The target is a DUF1289 domain-containing protein from unclassified Gammaproteobacteria.

Target sequence: MSVLSPCISVCLHDPATDYCYGCGRTRAEIQTWKSPQTDQEWKTKNLEEIKARLSGFQHEAFERSYAYKKKHGVSPIKELKLKGEYK

Starting antibody Fv, numbered sequentially along each chain: VH: QVQLVQSGAEVKKPGESVKVSCKASGYTFTDYNIHWVRQAPGQGLEWMGWINTKVGYTQYNEKFKGRVTITADKSTSTAYMELSSLRSEDTAVYYCARDNYYLDYWGQGTTVTVSS VL: DIQMTQSPSSLSASVGDRVTITCKASQNIMEGLAWYQQKPGKAPKLLISSASRLQSGVPSRFSGSGSGTDFTLTISSLQPEDFATYFCQQAFSYRHTFGQGTKVEIK

Every structure and binding outcome here comes from prediction, and none has been measured.

Q: What does VH N33Y, a replacement in CDR-H1, do to the starting design?

A: Predicted binding is reduced. The asparagine hydrogen-bonds to both the side chain and the backbone of target S55. Tyrosine gives up those bonds to lie against target F57 and Q58, bonding to the latter. Although new contacts appear elsewhere, VH N52 loses its bonds to target S55 and Q58, and VH Y101 its bond to target R64. The ring seems to unsettle a polar network that asparagine fits. The starting design remains the running best.

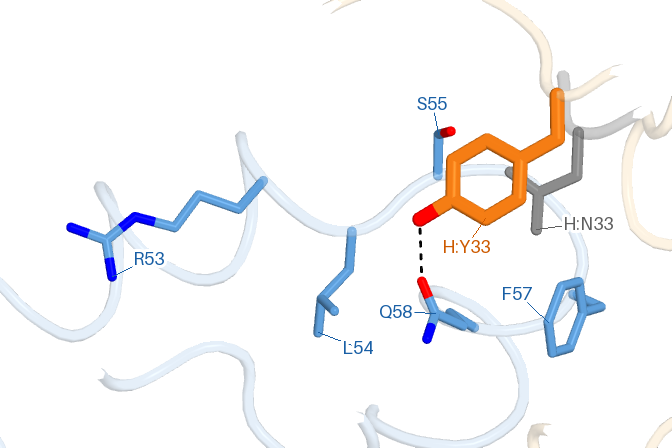
VH N33Y is shown with the old side chain in gray, the new one in orange, and target R53, L54, S55, F57 and Q58 in blue. In every panel, a dashed line is a polar contact in that particular model; the description keeps to bonds found in a majority of the models.

Q: How does VL A91Q, in CDR-L3, fare?

A: It outperforms the start in silico by a wide margin. Alanine only grazes target F57, whereas the longer glutamine rests against it. Across the interface, VH Y57 also gains contact with target C20. A likely reading is that glutamine fills spare room beside the phenylalanine and covers more of its nonpolar surface. VL A91Q is carried forward in the new running best.

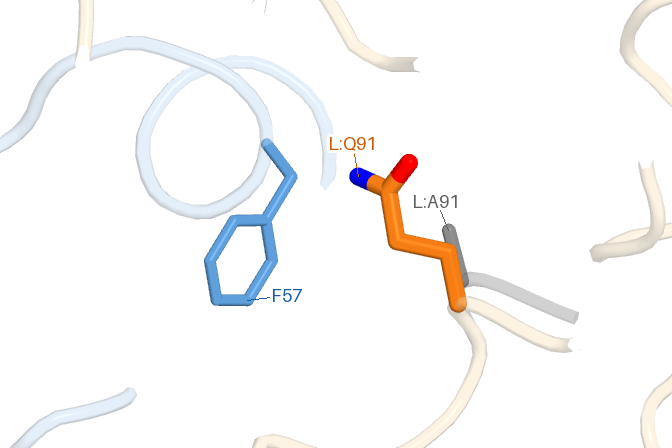
VL A91Q is shown beside target F57.

Q: What happens with VH Y57K, which puts a positive charge in CDR-H2?

A: The calculation strongly disfavors it. In the running best, the tyrosine spreads across target D14, Y19, C20, Y21, R53, L54 and Q58, and hydrogen-bonds to the C20 backbone. With lysine, the antibody cannot be placed reliably, so there are no new contacts to read. One might expect attraction to target D14, but target R53 is also nearby and may make a positive charge unwelcome.

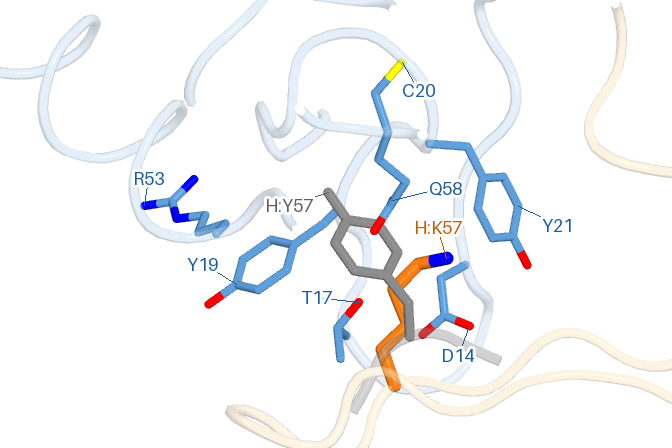
VH Y57K is overlaid on the earlier pose, near target D14, Y19, Y21 and R53.

Q: And VH Q59W, a large aromatic further along the same loop?

A: The modelled interaction gets much weaker. Glutamine lies against target Y21, and tryptophan keeps that contact while also reaching target L12. Nearby, however, VH Y57 loses its hold on target C20 and its packing against R53, bonding instead to the R53 backbone and to Q58. The bulky ring may rearrange its neighbours at a cost that the extra surface does not repay.

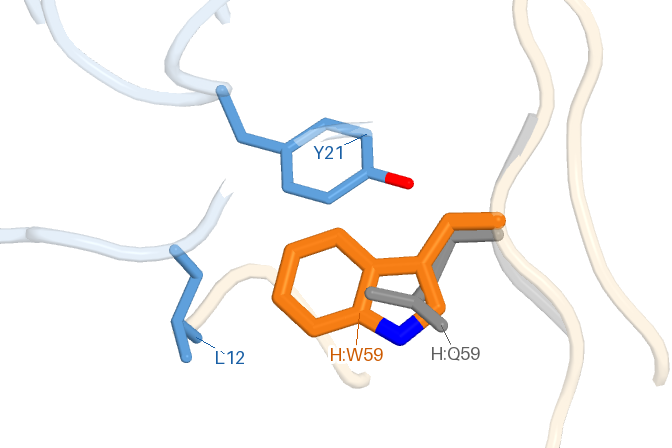
VH Q59W is shown with target L12 and Y21.

Q: What would you expect from VH Y57H, which trades one ring for a smaller one?

A: Predicted binding is essentially unchanged. Histidine still touches target D14, Y19 and Q58, adds T17 and hydrogen-bonds to Q58, while letting go of C20, Y21, R53 and L54. VH N33 gains a bond to target Q58 as well. Either the gains balance the losses, or the tyrosine's broad footprint is worth less than it looks. The running best keeps tyrosine.

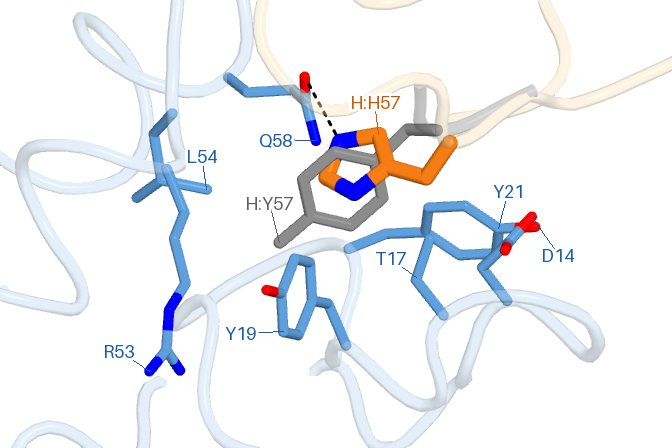
VH Y57H is shown among target residues including D14, T17, Y19 and Q58.

Q: How does the design respond to VH N52L, in CDR-H2?

A: This replacement is predicted to be very harmful. The asparagine hydrogen-bonds to target S55 and Q58 and to the backbone of R53, and the leucine design yields no trustworthy bound structure. Leucine is similar in size, but its side chain can neither donate nor accept a hydrogen bond, so it probably leaves these polar groups without a partner.

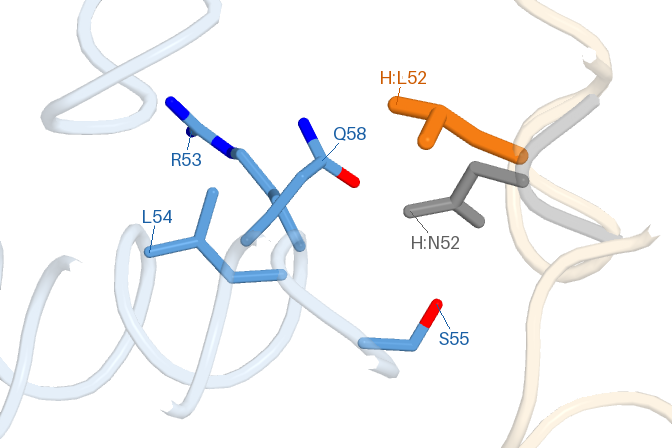
VH N52L is overlaid on the earlier pose, with target R53, L54, S55 and Q58.

Q: Back in CDR-H1, what about VH N33H?

A: It underperforms badly in silico. Histidine keeps the bond to the target S55 backbone but loses the one to the serine side chain, and it touches and bonds to target Q58. Meanwhile VH Y57 slips away from target C20 and L54. Being polar is apparently not enough here, and the compact shape of the asparagine amide may matter too.

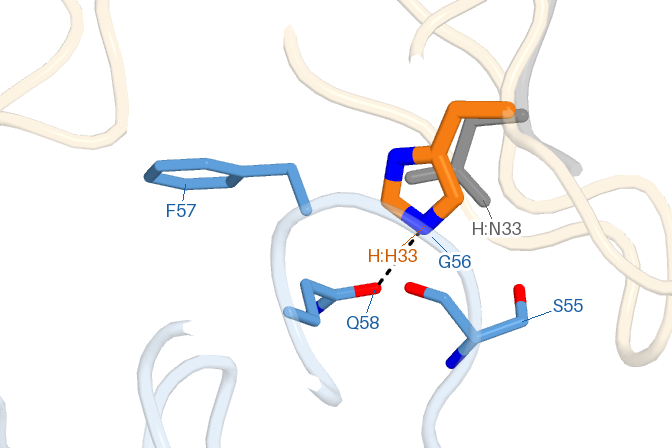
VH N33H is shown with target S55, G56, F57 and Q58.

Q: What follows from VL N28G, in CDR-L1?

A: Predicted binding is greatly reduced. The asparagine leans on target L80 and hydrogen-bonds to target E85, while glycine retains only a faint touch on L80. The antibody also shifts on the target, parting VH V55 from target R53 and VH Y57 from target C20. This suggests that VL N28 helps set the orientation of the whole Fv.

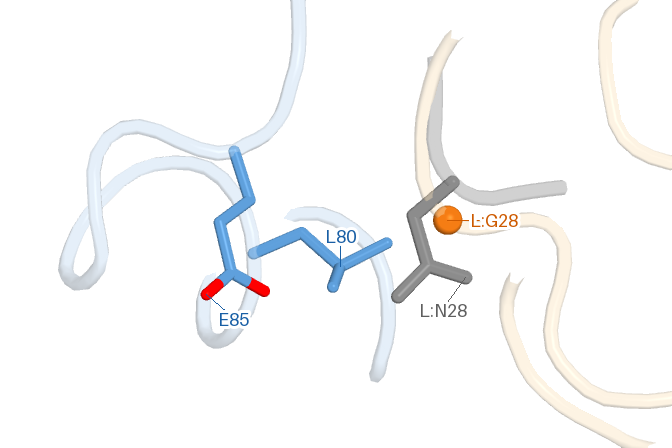
VL N28G is shown with target L80 and E85.

Q: VH W50L exchanges one hydrophobic residue for another in CDR-H2. How does it compare?

A: It is heavily disfavored by the calculation. Tryptophan lies against target Y21, F57 and Q58, joining parts of the target that are distant in sequence. With leucine, no dependable binding arrangement emerges. The smaller, branched side chain presumably cannot span the surface that the flat indole covers.

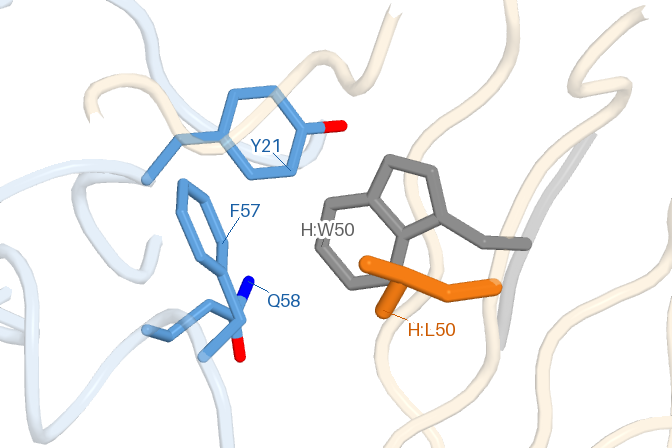
VH W50L is shown with target Y21, F57 and Q58.

Q: What does a negative charge in CDR-H2 do, as in VH Y57D?

A: The modelled interaction gets stronger. Aspartate gives up most of the tyrosine's footprint, stays against target D14 and Y19, and forms a hydrogen bond to target T17. VH N33 trades its bond to the target S55 backbone for one to Q58. The result is surprising because aspartate sits close to the like charge of target D14. Perhaps the T17 bond outweighs that repulsion, though the contacts do not settle it. VH Y57D joins VL A91Q in the running best.

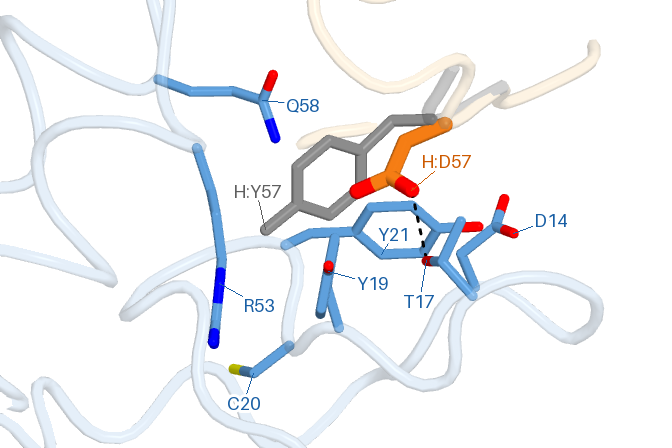
VH Y57D is shown among target residues including D14, T17, Y19 and R53.

Q: On this background, how does VH N33I fare?

A: It falls far short of the running best in silico. The asparagine here bonds to target S55 and Q58, and with isoleucine the position of the antibody becomes uncertain. A branched hydrocarbon cannot supply those bonds. Together with the tyrosine and histidine designs, this points to a site that needs both small size and polarity.

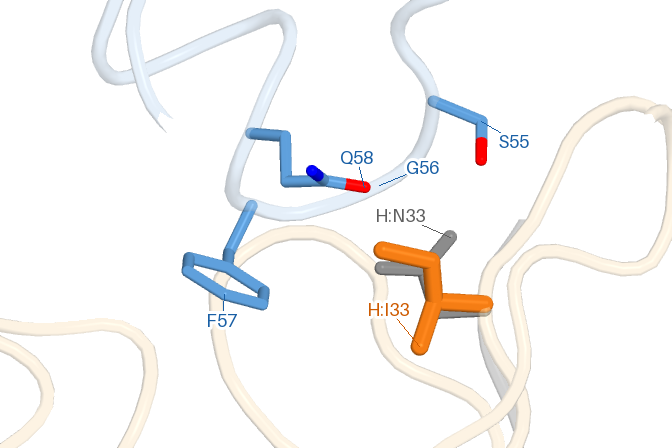
VH N33I is overlaid on the earlier pose, with target S55, G56, F57 and Q58.

Q: What is the effect of VL Q91K, another long side chain at this CDR-L3 position?

A: Predicted binding is sharply reduced. Glutamine rests against target F57, but the lysine design gives no reliable complex. Since glutamine does better than both alanine and lysine, length alone seems insufficient. Placing a charge against the phenylalanine, partly away from water, is probably costly.

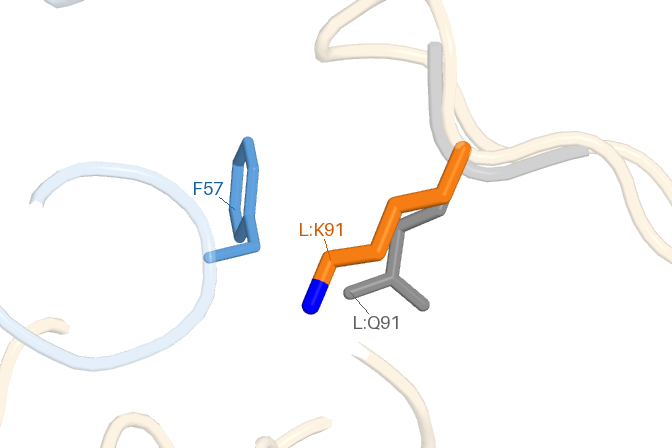
VL Q91K is overlaid on the earlier pose, beside target F57.

Q: And VL H96K, toward the end of that loop?

A: The calculation disfavors this one strongly too. The histidine also contacts target F57, and with lysine the bound arrangement cannot be predicted with confidence. A flat, largely neutral ring plausibly suits an aromatic neighbour better than a flexible, charged chain does.

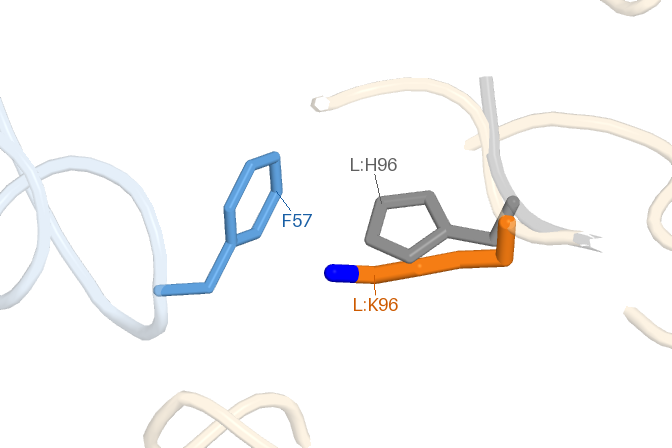
VL H96K is overlaid on the earlier pose, next to target F57.

Q: What happens when VH D57N turns the CDR-H2 acid into its amide?

A: The modelled interaction gets weaker. Asparagine removes the like-charge pairing with target D14 and still touches that residue, but it loses the bond to target T17 and the contact with Y19. VH N33 switches from target Q58 back to the S55 backbone. Because the two side chains are so alike in shape, the carboxylate itself appears useful, perhaps as the better acceptor for the threonine hydroxyl. Aspartate stays.

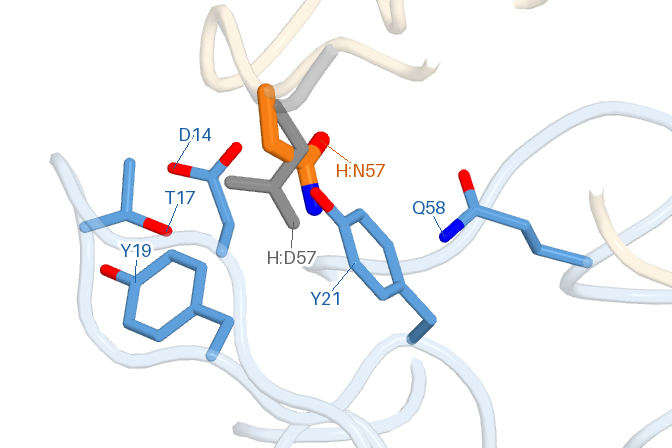
VH D57N is shown with target D14, T17, Y19, Y21 and Q58.

Q: How does VL F92G, in CDR-L3, turn out?

A: It is predicted to be highly harmful. The phenylalanine nestles against target I77, L80 and Y86, a hydrophobic patch near the C terminus. The glycine design has no convincing placement on the target. Removing the ring likely uncovers the patch and may also loosen the loop.

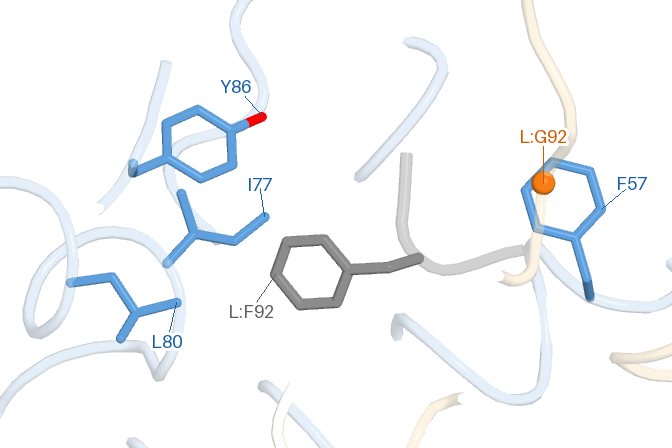
VL F92G is overlaid on the earlier pose, with target F57, I77, L80 and Y86.

Q: What about glycine one position along, VL S93G?

A: Predicted binding is improved. Serine and glycine alike make only marginal contact with target F57, so the contacts do not explain the gain. Glycine might let the loop adopt a more comfortable backbone shape, but that is conjecture. The replacement is kept in the running best.

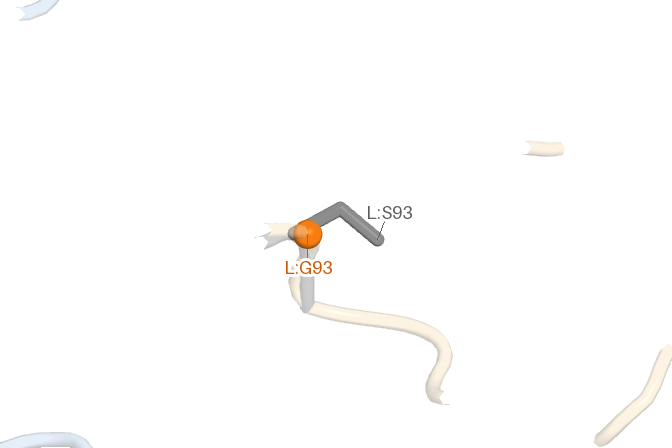
VL S93G is shown with no target residue close enough to be drawn.

The best design overall combines VH Y57D with VL A91Q/S93G. It far outperforms the start in silico, and its interface is predicted with confidence.

Final sequence: VH: QVQLVQSGAEVKKPGESVKVSCKASGYTFTDYNIHWVRQAPGQGLEWMGWINTKVGDTQYNEKFKGRVTITADKSTSTAYMELSSLRSEDTAVYYCARDNYYLDYWGQGTTVTVSS VL: DIQMTQSPSSLSASVGDRVTITCKASQNIMEGLAWYQQKPGKAPKLLISSASRLQSGVPSRFSGSGSGTDFTLTISSLQPEDFATYFCQQQFGYRHTFGQGTKVEIK

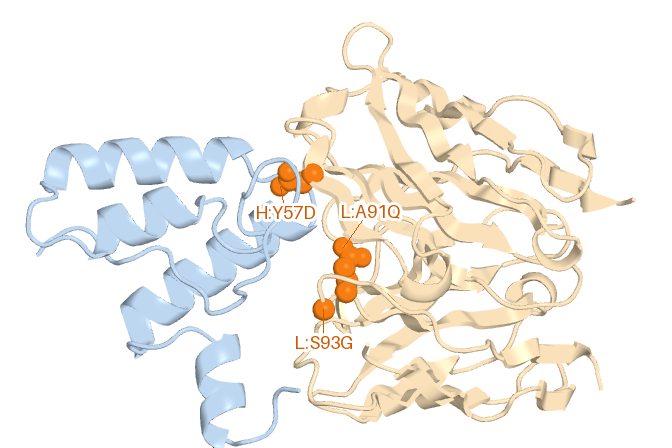
The final complex is shown with the target in pale blue, the binder in pale orange, and the side chains that differ from the start as orange spheres.

What, then, does this target want from a binder? The predictions favor close company for target F57, supplied by VH W50 and VL Q91, Y94 and H96, with VH D99 bonding to its backbone. They prefer a broad aromatic at VH 50, a long neutral side chain at VL 91 and the histidine ring at VL 96. Beside this cluster, they favor small amides at VH 33 and 52 to hydrogen-bond with target S55 and Q58. Toward the target's C terminus, they favor VL F92 against L80 and Y86, and VL N28 bonding to E85.

At VH 57, an aspartate that reaches target T17 does best in the calculation among the residues tried, and at VL 93 glycine is preferred to serine. The predictions argue against lysine at VH 57, VL 91 or VL 96, rings or isoleucine at VH 33, leucine at VH 50 or 52, tryptophan at VH 59, and glycine at VL 28 or 92.